# Shaping a nanobody against a SnoaL-like protein from Nocardia

This site on a Nocardia SnoaL-like protein mixes greasy side chains with polar groups and exposed loop backbone. A binder has to cover the former without stripping water from the latter and leaving them unpaired.

Target sequence: MTTSTRTNAELAQAWLDALDNVDNFAPLCAPGAQVWHSNDNIWISFEKAIENVHTVGGLPTMTNRRFTVTDDGFLVQFSGELNGQKIHNTIIVRTENGFATHAEEYIGLELDPAVLGTVSNA

Starting nanobody: QVKLEESGGGLVQAGGSLRLSCAASGRTSLIYGNGWFRQTPGKERELVAAINTESGSTHYADSVKGRFTISRDNAKSTVYLQMNSLKPEDTAVYYCAALMVFSWNFYWGPGTQVTVSS

Co-folded model of the target and the binder:
Amino acid sequence: MTTSTRTNAELAQAWLDALDNVDNFAPLCAPGAQVWHSNDNIWISFEKAIENVHTVGGLPTMTNRRFTVTDDGFLVQFSGELNGQKIHNTIIVRTENGFATHAEEYIGLELDPAVLGTVSNA
Amino acid sequence: QVKLEESGGGLVQAGGSLRLSCAASGRTSLIYGNGWFRQTPGKERELVAAINTESGSTHYADSVKGRFTISRDNAKSTVYLQMNSLKPEDTAVYYCAALMVFSWNFYWGPGTQVTVSS
């Protein structure tokens, strides 16, 4: 595996752009890169993850995309909606030699205020 | 936190029809896509049909296209596979699968046997 000259900021922006076309994730990842999700506590390869998403026709549209560069890579944040469920996600990505090696995705559900009860700030 | 359970399998004559059902329970609002896969002994699971829960887009394996139809009742969180013009080579265990939002991994039911006799 060779190194890349791209910065973590460039990688992070490319990561956000790949949410629109998941085939663009592959060139950002080192061979054997793994992704973990808070929903199930399971690591899978990015290759398998991309294949699964292709099987169902791709990802929904994501909004509010931004990133922060970290000492070990970057994190990205974005929002989405699926079947009326709004979600807010953070993916923490570790990089080595200009490639992503591990990603951890924390998935936050936006609950309906009616389900949460009355909130008073008076 | 999602449980899948298939039903509707059984024995049928070649040229006949079956309808498989897969009921999902638990946090079903997180299901982004559904699929039906099948497996014969000694072979890997193969995709039969898939559906996107948001767009309704469908995809079929070439071997079943025109004969099988996947559909989903979003209110009941139930996915169906209508299998027409069945052939002996369609004999397999059929697995319902769900793709959970942002996990990018399929979750499986226990499977239901479909046997097509000549």

All structures and binding outcomes here are computed, not measured. Numbering runs sequentially along each chain rather than by an antibody scheme, and residues belong to the binder unless marked as the target's. Each candidate modifies the working design, meaning the best so far.

## Thr53 to Ser, Phe106 to Ser

Thr53 in CDR2 grazes target Leu82 and Asn83, while Phe106 in CDR3 covers the target's helical Asn52, Thr55 and Val56. Introducing both serines decreases predicted affinity, so the starting design stays. No reliable pose emerges, leaving lost aromatic packing only a guess at the cause.

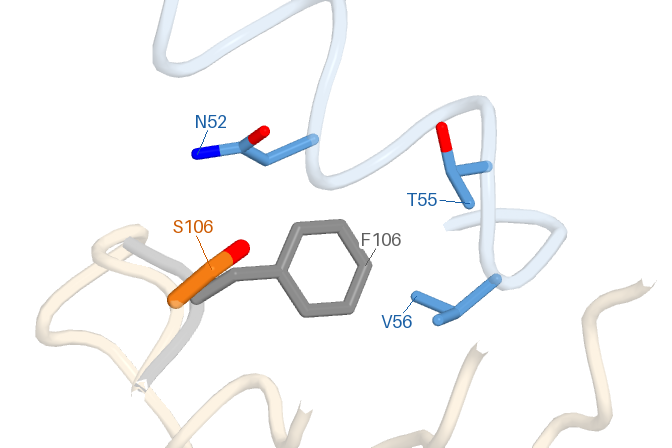
Phe106 to Ser beside target Asn52, Thr55 and Val56, with the old side chain gray, the new orange and the target blue. Only one of the repeated predictions is pictured each time, with dashes for its possible hydrogen bonds; only those that persist from model to model count as bonds in the text.

## His59 to Asn, Val101 to Ala

His59 in CDR2 skims target Thr55, and Val101 in CDR3 rests on target Leu82. Carrying both replacements, the binder is expected to attach more firmly, and this becomes the working design. Asn59 hydrogen-bonds to target Thr55's backbone, perhaps outweighing alanine's fainter contact.

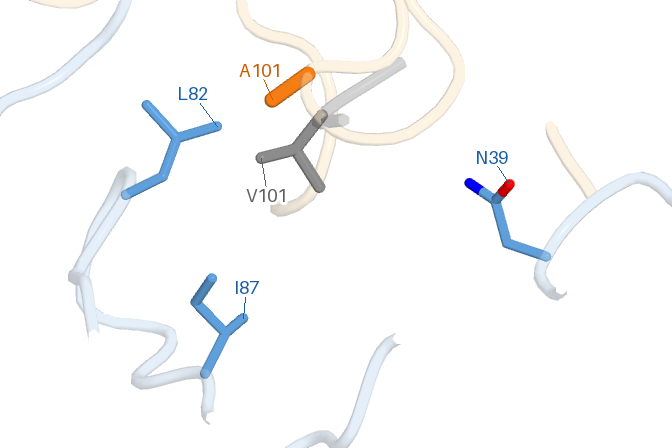
Val101 to Ala near target Asn39, Leu82 and Ile87.

## Leu99 to Met, Ala101 to Phe

Leu99 in CDR3 lies against target Asn52 and Val56, and Ala101 hardly reaches target Leu82. Given methionine and phenylalanine, the binder is predicted to bind better, so both are kept. Met99 retains its partners, while Phe101 spreads across target Pro60, Gly80, Glu81, Leu82 and Ile87. That burial plausibly repays Ile31's lost backbone bond to target Asn83.

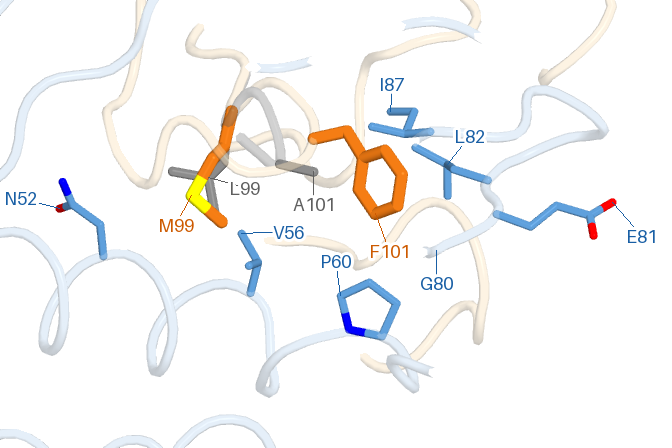
Leu99 to Met and Ala101 to Phe near target Val56, Pro60 and Leu82.

## Phe102 to Val, Ser103 to Asn

In CDR3, Phe102 currently touches target Ile87 and Ile107, and Ser103 makes a backbone hydrogen bond to target His37. The prediction for this pair is flat, and neither is kept. Valine preserves both isoleucine contacts, and Asn103 adds hydrogen bonds to target Asn39 and Asp40, which may merely replace bonds to water.

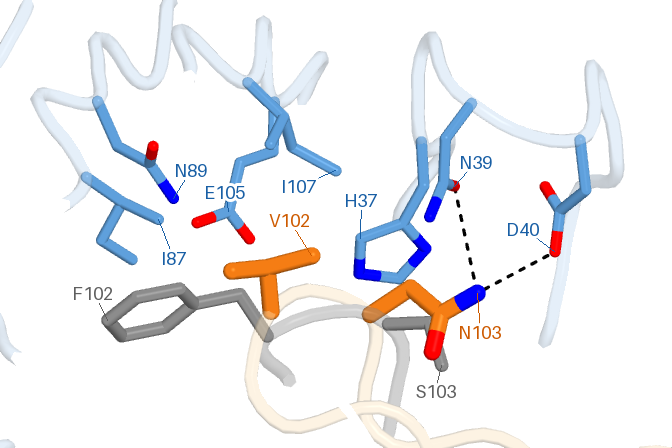
Phe102 to Val and Ser103 to Asn near target His37, Asp40 and Ile87.

## Glu54 to Tyr, Ser103 to Arg

Glu54 in CDR2 leans on target Leu82, and Ser103 on target His37. Introducing tyrosine and arginine lowers computed affinity, so both are dropped. Tyr54 keeps its neighbor. Arg103 forms a salt bridge with target Asp40, but loses the bond to target His37, and Tyr107 lets go of that aspartate. The bridge may cost more than it brings.

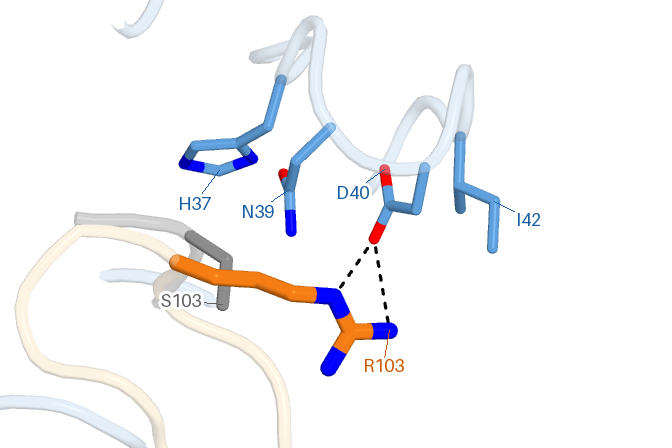
Ser103 to Arg near target His37 and Asp40.

## Ala50 to Leu, Tyr107 to Phe

Ala50 in CDR2 touches target Thr55, and Tyr107 in CDR3 hydrogen-bonds to target Asp40. With these replacements, the binder is predicted to hold more firmly, and both carry forward. Leu50 reaches target Val56 as well, while Phe107 has no lasting contact. Elsewhere, Tyr32 and Glu54 gain bonds to the target backbone. These and fuller helix coverage probably offset the missing hydroxyl.

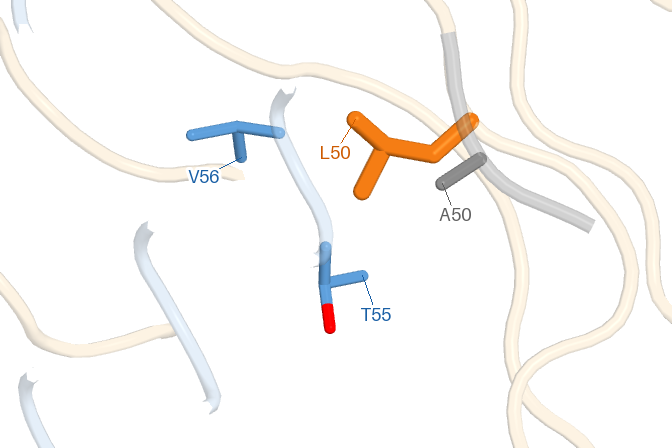
Ala50 to Leu near target Thr55 and Val56.

## Leu30 to Ile, Phe101 to Ile

Leu30 in CDR1 meets target Gln85 and Leu109, and Phe101 covers the patch around target Leu82. Given two isoleucines, the binder is expected to bind better, making this the working design. Ile30 keeps the same partners, and Ile101 retains target Pro60, Leu82 and Ile87. Phe102 gains target Gly80 and Asn89, suggesting that a smaller neighbor lets its ring settle in.

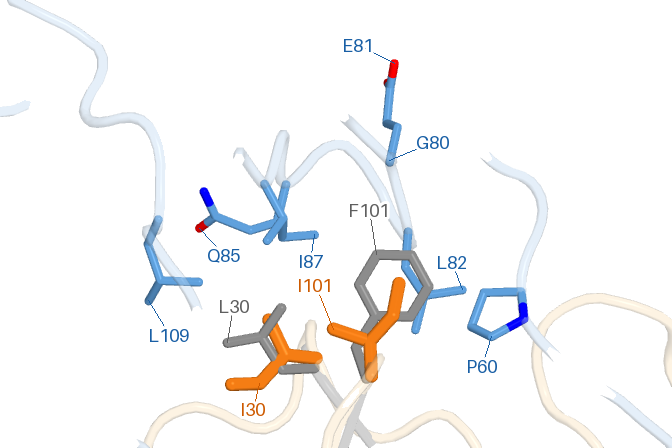
Leu30 to Ile and Phe101 to Ile near target Pro60, Leu82, Gln85 and Leu109.

## Tyr32 to Asn, Phe106 to Arg

Tyr32 in CDR1 lies along target Val56, Gly58, Leu59, Pro60 and Leu82, hydrogen-bonding to the loop backbone. Phe106 sits on target Asn52 and Thr55. The call here is that predicted binding is sharply down, and the pair is discarded. Both new side chains only brush the target, so either missing ring could be responsible.

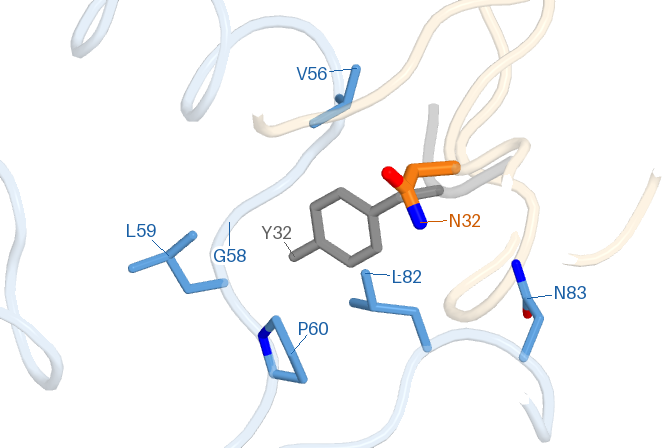
Tyr32 to Asn near target Gly58, Leu59 and Pro60.

## Ile30 to Leu, Leu50 to Ala

Ile30 contacts target Gln85 and Leu109, and Leu50 spans target Thr55 and Val56. Restoring the original residues greatly decreases modelled affinity, so the working design stands. Leu30 keeps its partners, but Ala50 cannot reach target Val56, and Asn59 and Ser103 lose hydrogen bonds. The contacts point toward position 50 without isolating it.

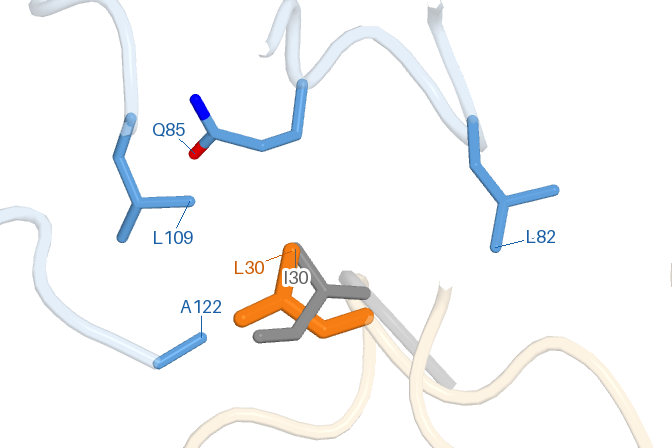
Ile30 to Leu near target Gln85 and Leu109.

## Tyr32 to Glu, Phe102 to Leu

Tyr32 grips the target loop, while Phe102 now nestles among target Pro60, Met62, Phe78, Gly80, Ile87 and Asn89. Carrying glutamate and leucine, the binder is predicted to attach far less firmly, and neither stays. Glu32 touches only target Leu82, and Leu102's packing shrinks to target Met62 and Ile87. Both sites appear underfilled.

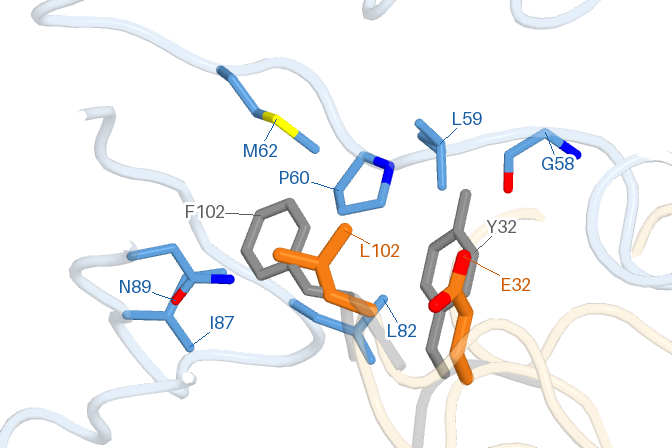
Tyr32 to Glu and Phe102 to Leu near target Pro60, Met62 and Ile87.

## Tyr32 to Met, Met99 to Ser

Tyr32 bonds to the backbone of target Gly58 and Leu59, and Met99 presses on target Asn52 and Val56. With this pair, the binder is expected to bind much worse, so it is set aside. Met32 preserves most of the packing but neither bond, and Ser99 scarcely reaches the helix. Either loss could matter.

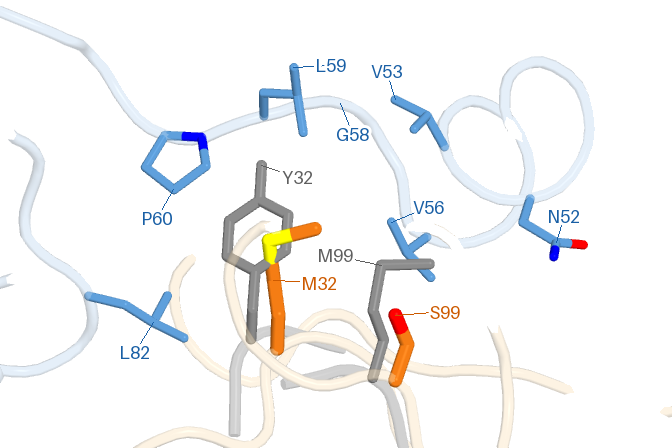
Tyr32 to Met and Met99 to Ser near target Asn52, Val56 and Leu59.

## Asn52 to His, Phe102 to Val

The binder's Asn52, in CDR2, bonds to target Val56's backbone, and Phe102 fills its largely hydrophobic pocket. Computed binding is far down for this candidate, which is dropped. His52 touches without bonding, and Val102 trades target Pro60, Phe78, Gly80 and Asn89 for Glu105 and Ile107. Valine was tolerated earlier, so either histidine is costly or the ring matters more in its present seat.

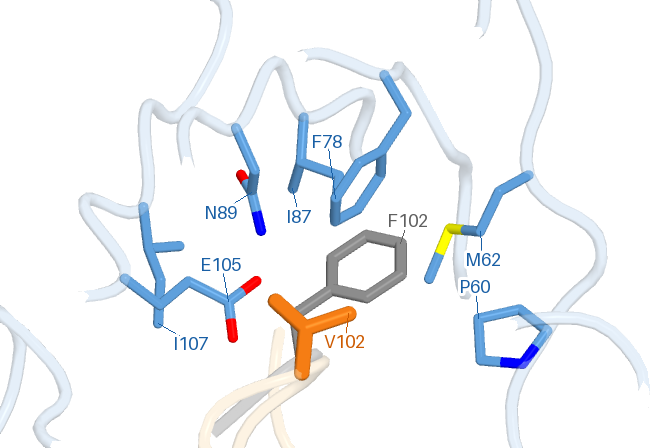
Phe102 to Val near target Met62, Phe78 and Ile107.

## Tyr32 to Ser, Ser103 to Leu

Tyr32 covers the target loop, and Ser103 bonds to target His37. Introducing serine and leucine greatly reduces predicted affinity, and neither is adopted. Leu103 keeps the backbone bond and adds packing, whereas Ser32 retains only target Leu82. The missing tyrosine is the likelier cause.

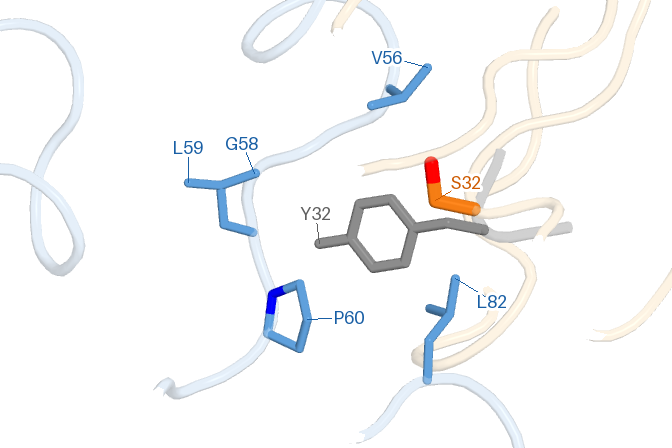
Tyr32 to Ser near target Leu59, Pro60 and Leu82.

## Arg27 to His, Ser29 to Ala

In CDR1, Arg27 rests on target Leu109, and Ser29 makes a backbone bond to target Asn83. Carrying histidine and alanine, the binder is expected to attach about as firmly, so the working design is unchanged. Both contacts survive, suggesting that neither needs the original side chain.

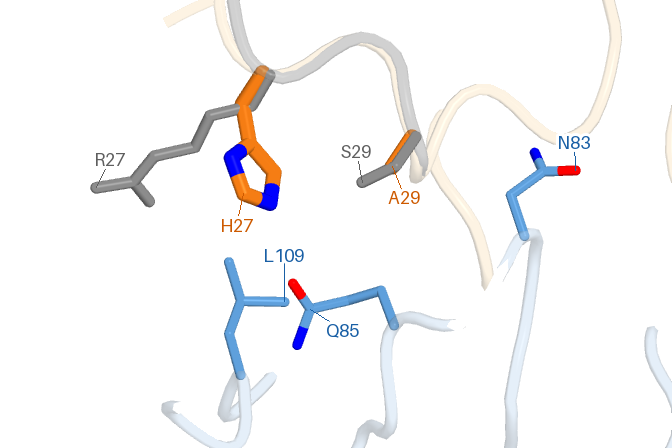
Arg27 to His and Ser29 to Ala near target Asn83 and Leu109.

## Met100 to Gln, Asn105 to Phe

In CDR3, Met100 touches target Asn39, while Asn105 meets target Ile44 and bonds to target Asn52. Given these replacements, the binder is predicted to bind worse, and both are left behind. Gln100 hydrogen-bonds to its neighbor, but Phe105 shifts to target Ile42. Lost hydrogen bonds at positions 105 and 103 may explain the decline.

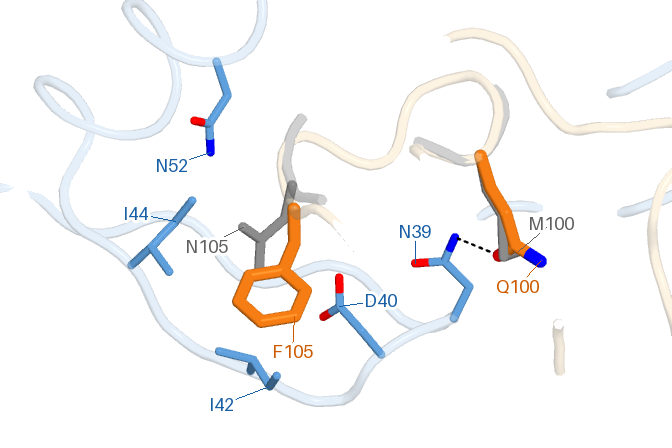
Met100 to Gln and Asn105 to Phe near target Asn39, Ile42 and Asn52.

## Met99 to Leu, Met100 to Leu

Met99 contacts target Asn52 and Val56, and Met100 target Asn39. For two leucines, modelled binding is steeply down, so the methionines remain. Leu99 keeps only target Val56, Leu100 nearly loses touch, and Leu47 and Leu50 shed helix contacts. Branched side chains may fit this arrangement less readily than flexible methionine.

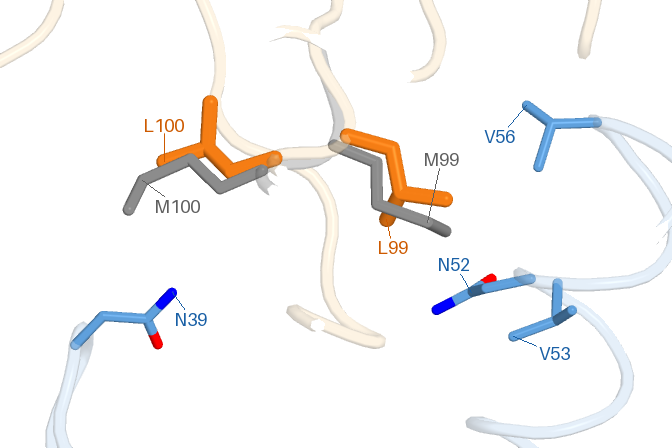
Met99 to Leu and Met100 to Leu near target Asn39, Asn52 and Val56.

## Phe102 to Ile, Ser103 to Asp

Phe102 occupies its pocket and, like Ser103, makes a backbone bond to target His37. Introducing isoleucine and aspartate sharply decreases predicted affinity, and neither is kept. Ile102 loses that bond and the contacts with the target's strands, while Asp103 sits near target Asp40. Poorer filling and charge repulsion could both contribute.

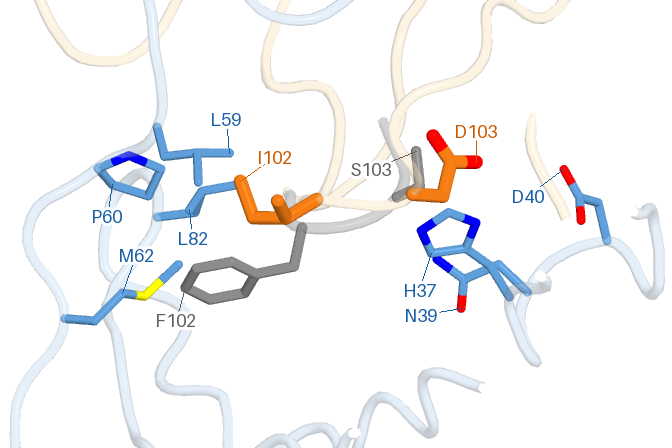
Phe102 to Ile and Ser103 to Asp near target His37, Asp40 and Met62.

## The resulting design and what this target wants

The best design carries Leu30 to Ile, Ala50 to Leu, His59 to Asn, Leu99 to Met, Val101 to Ile and Tyr107 to Phe. It is predicted to bind far better than the start, with a confidently modelled interface.

Final sequence: QVKLEESGGGLVQAGGSLRLSCAASGRTSIIYGNGWFRQTPGKERELVALINTESGSTNYADSVKGRFTISRDNAKSTVYLQMNSLKPEDTAVYYCAAMMIFSWNFFWGPGTQVTVSS

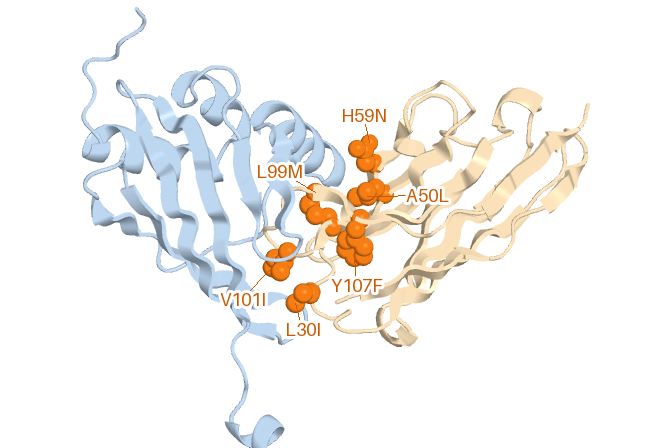
The final complex, with the target pale blue, the binder pale orange and changed side chains as orange spheres.

Since replacements come in pairs, individual preferences are inferences. The predictions favor an aromatic core: Tyr32 to cover and hydrogen-bond the target loop, Phe102 in the pocket, and Phe106 on the helix. Trp104 also packs broadly, including against target Phe25 and Phe46, but is never varied.

Around that core, they favor Leu50 and flexible Met99 over target Val56, Met100 beside target Asn39, and a medium-sized hydrophobe at 101. Asparagines at 52, 59 and 105 supply compact hydrogen-bonding groups, and a small neutral residue suits 103. They disfavor shrinking the core aromatics, thinning the helix contacts, or placing either charge at 103.